# A nanobody against a Ferrimonas Hpt domain

The target, an Hpt domain-containing protein from Ferrimonas: MAVILNETCIDNLAADAGEDLLGELITVFIDEMEHRQEQVREANVMGQYQELAHSIKGSALTFGADALAEIAKEIEHRSKDQDQEVTAKLPELELCLKQTREQYQNYLNKLP

The starting nanobody (VHH): QVQLQESGGGLVQAGGSLRLSCAASRSLSGMTFANWYRQPPGMQRELVATILSSGRLKYADSVKGRFTISRDRARNTVYLQMNSLKPEDTGVYYCNAFARDEEDGRFRIYWGQGTQVTVSS

The two are predicted to dock like this:
């Protein structure tokens, strides 16, 4: 089962970007996920699902949101293939976006 | 791929001003932050200024009140305005940015090649 928040990825991100900036990076990720959650609610065509999933996947992989990345990868793939059953996956994506935001907010609150 | 190029360095007398530019080869619409660093002769690279996508700015104590970081979104360029320059500001100035790579959607850190700033007394 993929984790919601992969601390090793976050540690690597902090090492690459600078420890002093980690809180700002996590904040940007949380804000993006909130924006994406709104976009998912409004999306209604395959091209929108594909574009949203592509963006969510890229951000999730960067920040270590592995569970979110897996769901986004599946939705991107199904949307590219014009698989109408992808719409049944959208509630799962929305839930994972919410859970991911909550876990990353908790992580942010614990930073020094 | 995004590439960063610094420009605007040169020789200037103490008390003078320079404006450094850090131009991106592609859009930085997904930019999270950009930094200016400097490497004085014989010393390690040090952080000078940060601009975040939120617009929040951070400065090293040694440059506060003298340097200003800014962004021109239309030109995909980050600037460092350096006023009241001192000989200790001499060094190679580098920019970096944390931005989304449009091909795979991942964020990456991009570095420029550096531009020399020399402040004579």
């Amino acid at each position: 089962m993929a984790v919601i928040l992969n601390e090793t990825c976050i540690d690597n991100l902090a090492a690459d970007a600078g420890e002093d900036l980690l809180g700002e990076l996590i904040t940007v990720f949380i804000d993006e996920m909130e924006h994406r959650q709104e976009q998912v609610r409004e999306a209604n065509v395959m091209g929108q699902y594909q574009e949203l999933a592509h963006s969510i996947k890229g951000s999730a992989l960067t920040f270590g949101a592995d569970a979110l990345a897996e769901i986004a990868k599946e939705i991107e793939h199904r949307s590219k293939d014009q698989d109408q059953e992808v719409t049944a996956k959208l509630p799962e994506l929305e839930l994972c976006l919410k859970q991911t935001r909550e876990q990353y907010q908790n992580y942010l609150n614990k930073l020094p | 791929q995004v590439q960063l190029q610094e420009s605007g360095g040169g020789l200037v007398q103490a008390g003078g001003s320079l404006r450094l530019s850090c131009a991106a080869s592609r859009s930085l619409s997904g930019m999270t932050f950009a930094n200016w660093y400097r490497q004085p002769p014989g010393m390690q690279r040090e952080l000078v200024a940060t601009i975040l996508s939120s617009g929040r700015l951070k400065y090293a104590d040694s440059v506060k009140g003298r340097f200003t970081i800014s962004r021109d979104r239309a030109r995909n360029t980050v600037y460092l305005q350096m006023n009241s320059l001192k000989p200790e500001d001499t060094g190679v100035y580098y920019c970096n940015a944390f931005a989304r790579d449009e091909e795979d959607g991942r964020f990456r850190i991009y570095w420029g090649q550096g531009t020399q700033v020399t402040v004579s007394s």

The site is helical. It includes hydrophobic target residues (L13, A17, L21, L25, V28, F63), charged ones (D16, E24, E32, R36), and a stretch running from H54 to T62. Nanobody residues are numbered sequentially along the chain, not by an antibody scheme. All structures and binding outcomes here come from prediction, not experiment. Each round mutates the current lead, the best design so far, and is compared with it.

## Contacts from the three CDR loops

Round 1 pairs L52Y with F107L. In CDR2, L52 rests against target E24; in CDR3, F107 lies on target S59, T62 and F63, with a backbone hydrogen bond to T62. The modelled interface deteriorates, and the starting design remains the current lead. Y52 meets target V28 instead, while L107 keeps only the T62 contacts. Losing the ring's coverage may matter, but either mutation could be responsible.

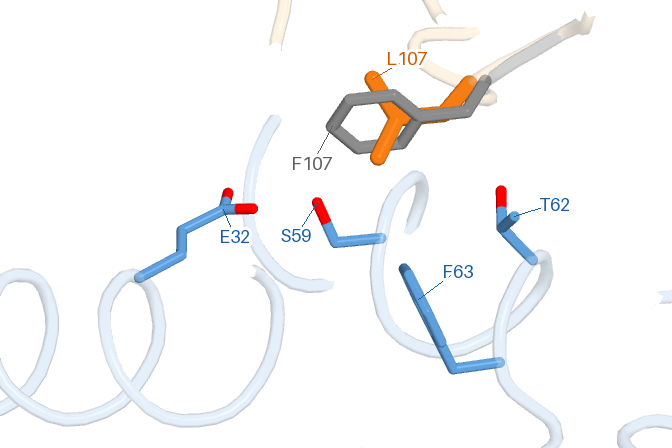
F107L near target E32, S59, T62 and F63, with the old side chain gray, the new one orange and target residues blue. These views use one predicted model apiece and draw its polar contacts as dashes; the discussion ignores those that don't recur across predictions.

Round 2 combines N35M and R100S. N35 in CDR1 only grazes target L21. R100 in CDR3 forms a salt bridge with target E32 and hydrogen bonds to S59 and the S55 backbone, despite the like charge of R36 nearby. The pair underperforms in silico and is dropped. The binder adopts a different pose, with M35 against target L25 and S100 making no lasting contact. Serine is probably too short to replace arginine's polar links.

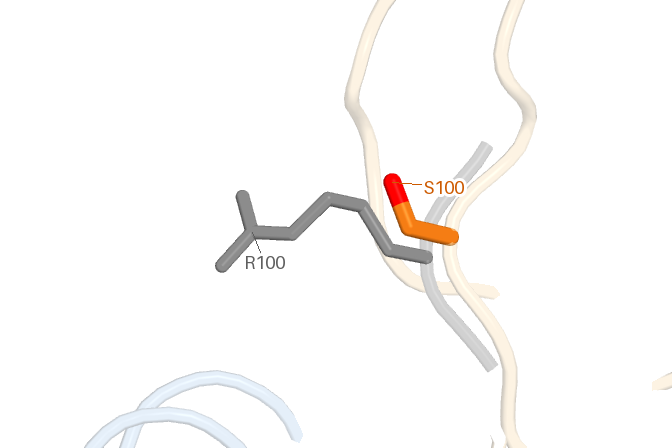
R100S, with the old binder laid onto the new pose and no target residue close enough to draw.

## CDR3 along target H54 to F63

Round 3 tests G105A, where the binder's glycine brushes target H54, G58 and S59. The mutation is predicted to stabilize the complex and enters the current lead. A105 now packs against H54. Its methyl group plausibly fills a small gap, and alanine may also make the loop less flexible.

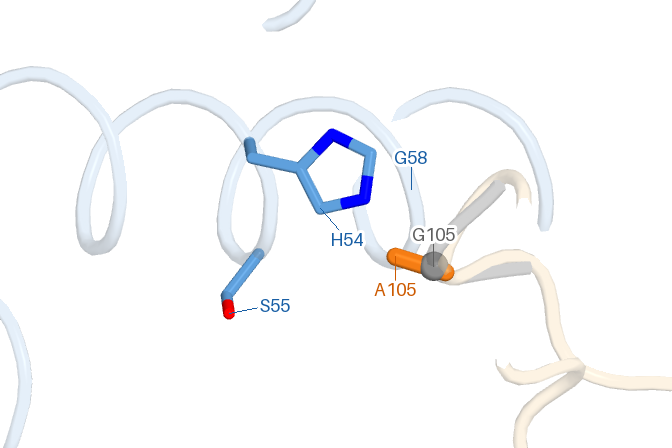
G105A beside target H54, S55 and G58.

Round 4 makes F98V and D104F, both in CDR3. F98 sits on target L13 and L25, while D104 lightly touches H54 and G58. The modelled interface deteriorates sharply, and neither mutation is kept. No reliable pose emerges, so there are no new contacts to read. Valine may underfill the hydrophobic patch, or the loop may need its aspartate.

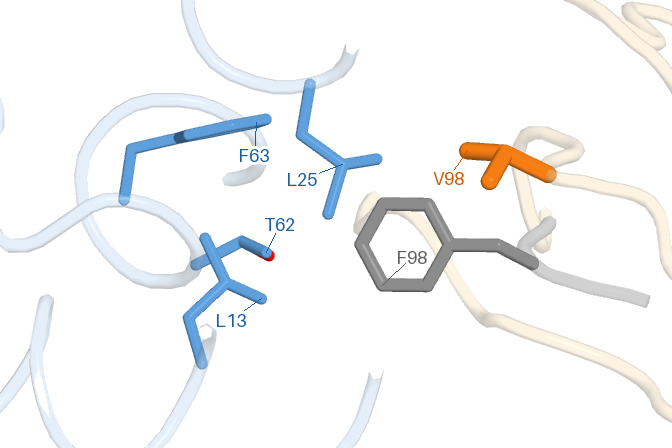
F98V with target L13, L25, T62 and F63.

Round 5 introduces R100N alone, replacing the arginine that links target E32, S55 and S59. This is predicted to destabilize the complex severely, so R100 stays. The variant cannot be placed on the target with confidence. Asparagine can form hydrogen bonds, but it lacks arginine's reach and positive charge, which this spot appears to need.

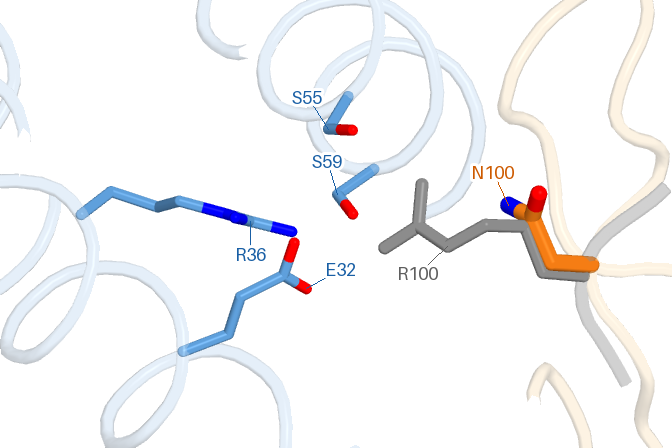
R100N laid onto the earlier design's pose, near target E32, R36, S55 and S59.

## Around target L25 and V28

Round 6 brings F33I and I109F. F33 in CDR1 lies against target L21 and L25, and I109 in CDR3 against D16 and A17. This design outperforms the current lead in silico and replaces it. I33 contacts target E24, L25 and V28, while F109 keeps D16 and A17 and extends to L21 and L25. In effect, CDR3 now supplies the ring that covers those leucines. The two changes may be complementary, and neither can be credited alone.

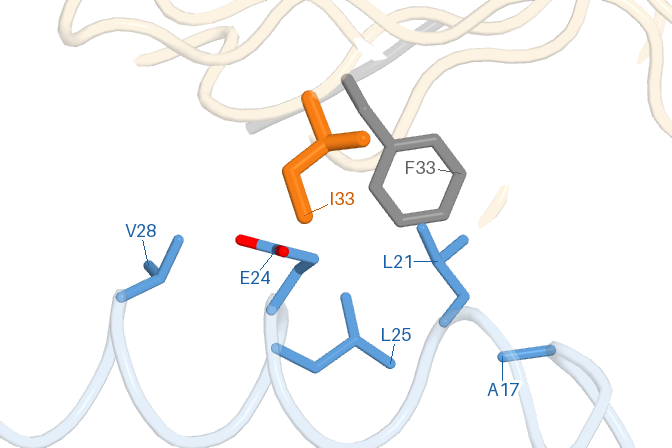
F33I among target A17, L21, E24, L25 and V28.

Round 7 tries T32Q at a CDR1 residue that leans on target V28. The modelled interface is essentially unchanged, and the current lead keeps T32. Q32 touches the same valine, suggesting that a longer polar side chain fits here but adds little.

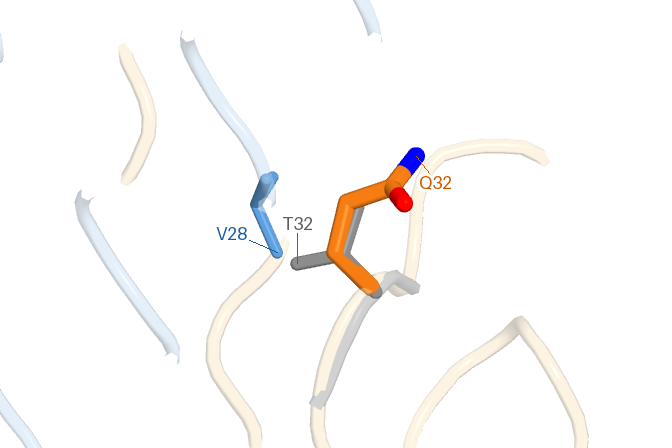
T32Q next to target V28.

Round 8 joins K58H to D104L. The binder's K58, in CDR2, forms a salt bridge with target E24, and D104 skims target H54 and G58. The variant underperforms by a wide margin in silico and is discarded. H58 has no steady partner, and L104 remains at the fringe. Elsewhere, F107 gains target E32 and I33 loses V28. The missing salt bridge is a plausible cost, though it cannot be separated from the change at 104.

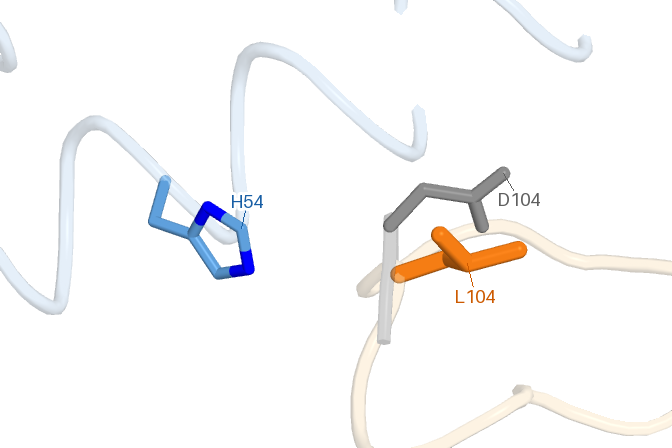
D104L beside target H54.

Round 9 tests F98I, where the ring now rests on target L25 and F63. The modelled interface deteriorates, so F98 is retained. I98 holds L25 but loses F63, which the binder's F107 picks up. Hydrophobicity alone seems insufficient: the smaller, branched side chain probably cannot span the patch, an explanation that also fits valine in round 4.

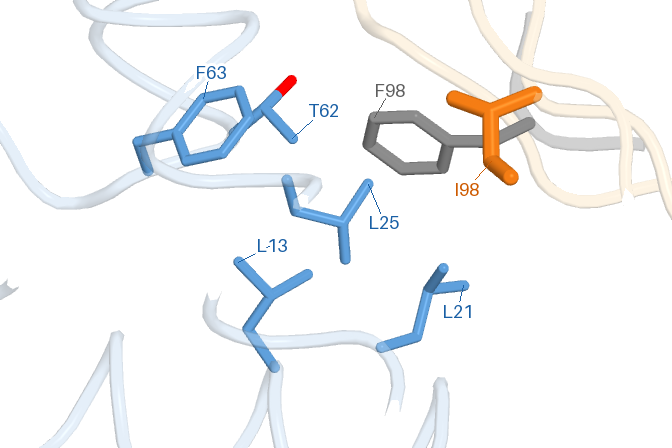
F98I with target L13, L21, L25, T62 and F63.

## The polar patch near target E32 and S55

Round 10 makes A105H, enlarging the binder residue that sits on target H54. The mutation is predicted to destabilize the complex and is not kept. Yet H105 touches both H54 and S55 and hydrogen bonds to S55, so the contacts do not explain the result. Crowding, or the cost of burying a polar ring, might outweigh them.

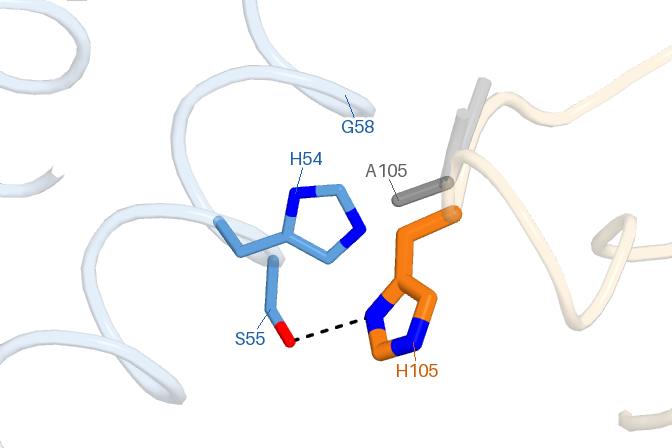
A105H beside target H54, S55 and G58.

Round 11 combines R100D with E103D. R100 ties into target E32, S55 and S59, and E103 in CDR3 hydrogen bonds through its backbone to target H54. In silico the pair underperforms, leaving the current lead in place. D103 preserves the backbone bond, but D100 makes no persistent contact. A short acid is probably a poor partner for E32, even with positive R36 close by.

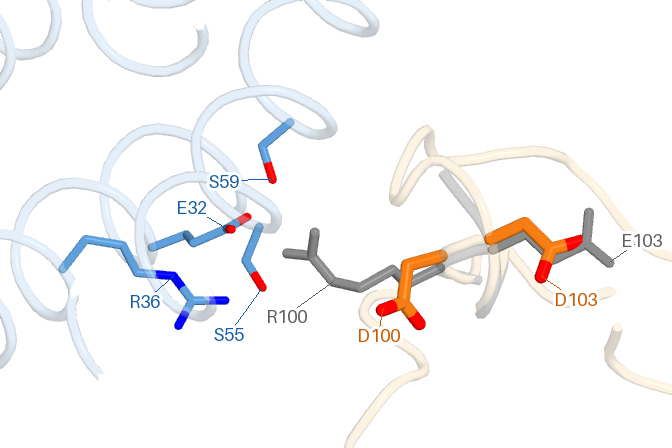
R100D and E103D, with target E32, R36, S55 and S59.

Round 12 pairs T32Q, at the target V28 contact, with R100Y, at the E32 salt bridge. The modelled interface deteriorates drastically, and both are set aside. No trustworthy pose is found. Since T32Q alone was neutral, suspicion falls on tyrosine, which is large but lacks arginine's charge and flexibility.

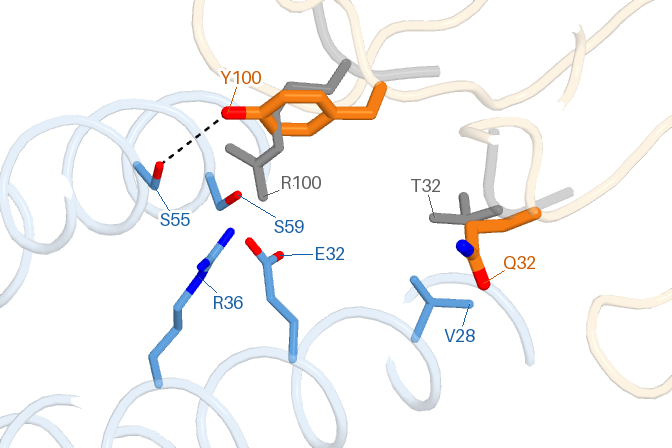
R100Y and T32Q, with target V28, E32, R36, S55 and S59.

## CDR3 and its neighbouring loops

Round 13 introduces S29L in CDR1 and R108A in CDR3, where neither original residue steadily contacts the target. Together they are predicted to stabilize the complex, and both join the current lead. The new residues make no lasting contact either, and I33 loses target V28. The contacts leave the gain unexplained; an effect on loop shape is one possibility.

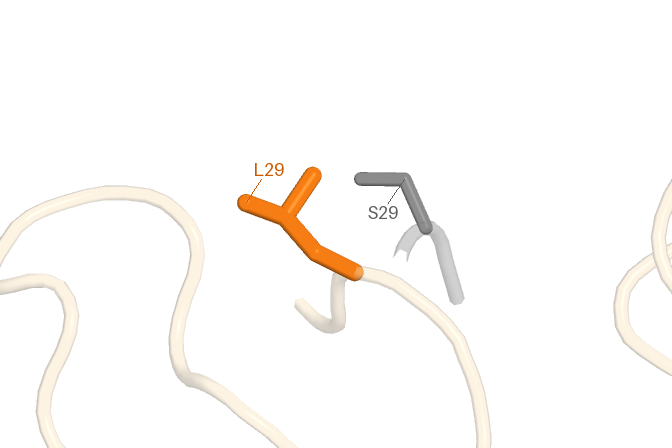
S29L, with no target residue close enough to draw.

Round 14 makes S53G and D104Y. S53 in CDR2 grazes target V28, and D104 lies at the edge of H54 and G58. A large destabilization of the complex is predicted, so neither carries forward. G53 loses its contact and Y104 remains peripheral, while F107 gains target F63 and I33 loses L21. Every bulky replacement of D104 has accompanied a steep decline, hinting that aspartate supports the loop, but none was tested alone.

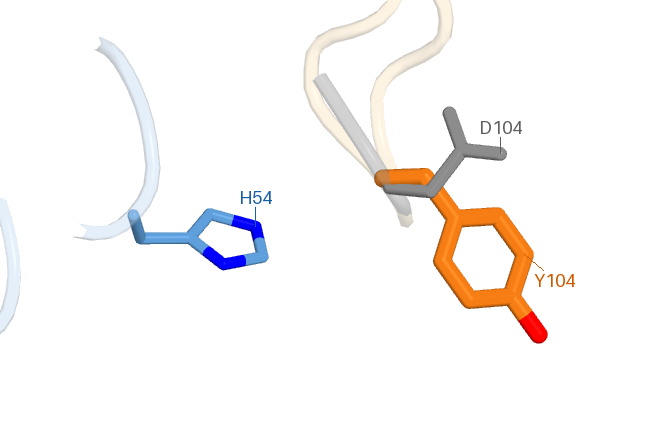
D104Y beside target H54.

Round 15 combines E103I and F107Y. E103 bonds through its backbone to target H54, while F107 rests on T62 and bonds to it through the backbone. The variant underperforms in silico and is dropped. Both backbone bonds survive, and Y107 lies against target V28, E32 and F63, hydrogen bonding to E32. These contacts give no clear reason for the decline. The hydroxyl might compete with R100 for E32, or isoleucine might suit position 103 poorly.

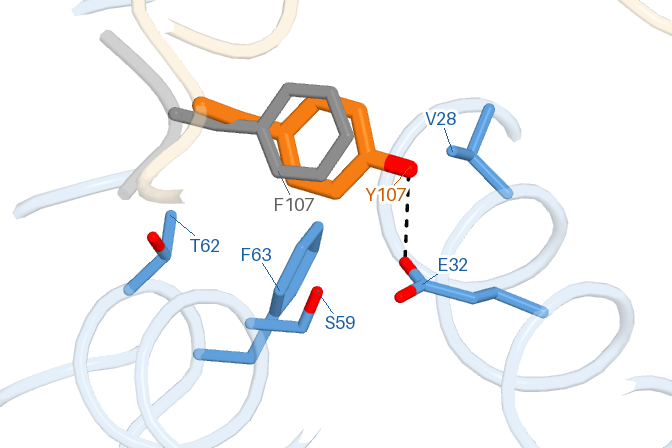
F107Y among target V28, E32, S59, T62 and F63.

Round 16 tests R100H at the binder's link to target E32, S55 and S59. The modelled interface deteriorates greatly, and arginine stays. H100 only brushes E32, R36 and S59. F107 gains target V28 and F63, but I33 loses L21 and E103 loses its bond to H54. Shorter and mostly uncharged, histidine seems unable to hold the polar network together.

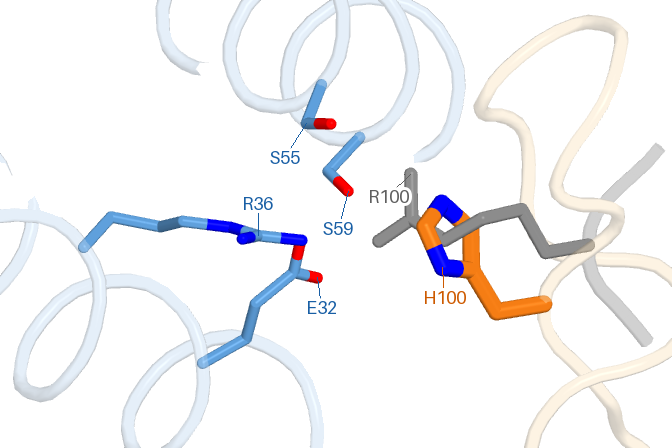
R100H near target E32, R36, S55 and S59.

Round 17 pairs A105G with F109H. A105 sits on target H54, and F109 covers D16, A17, L21 and L25. The pair is predicted to destabilize the complex heavily and is rejected. No dependable pose results. Glycine undoes the gain of round 3, and a polar ring probably suits the target's leucines poorly, so both may contribute.

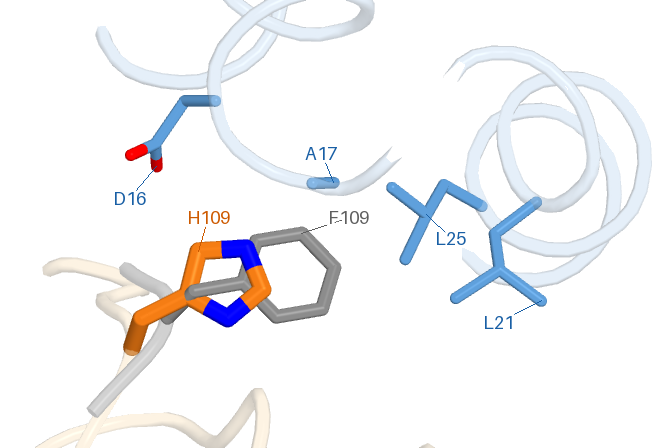
F109H with target D16, A17, L21 and L25.

## What the target asks of a binder

The best design comes from round 13 and carries S29L, F33I, G105A, R108A and I109F. It far outperforms the starting nanobody in silico, with a confidently predicted interface.

Its sequence: QVQLQESGGGLVQAGGSLRLSCAASRSLLGMTIANWYRQPPGMQRELVATILSSGRLKYADSVKGRFTISRDRARNTVYLQMNSLKPEDTGVYYCNAFARDEEDARFAFYWGQGTQVTVSS

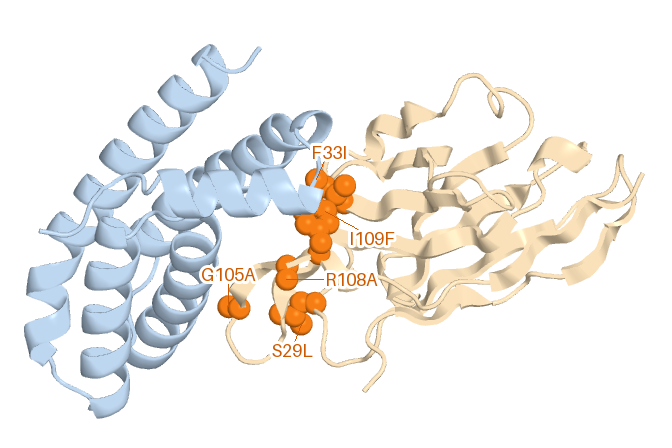
The final complex, with the target pale blue, the binder pale orange and side chains that differ from the start as orange spheres.

The predictions favor an interface carried mainly by CDR3. Arginine at binder position 100 is the clearest preference, reaching target E32, S55 and S59. Phenylalanine at 98 spans target L25 and F63, and phenylalanine at 109, adopted together with isoleucine at 33, covers the patch from D16 to L25. Against target H54, position 105 does better with alanine than with glycine or histidine. Binder R106 on target G58 and L61, and the backbone bonds from E103 and F107, complete this edge.

The predictions argue against replacing R100, shrinking F98 or enlarging A105. On evidence from paired mutations only, they also favor keeping K58, D104 and F107, and avoiding a polar ring at 109. Extra contacts alone do not ensure a better modelled interface on this target.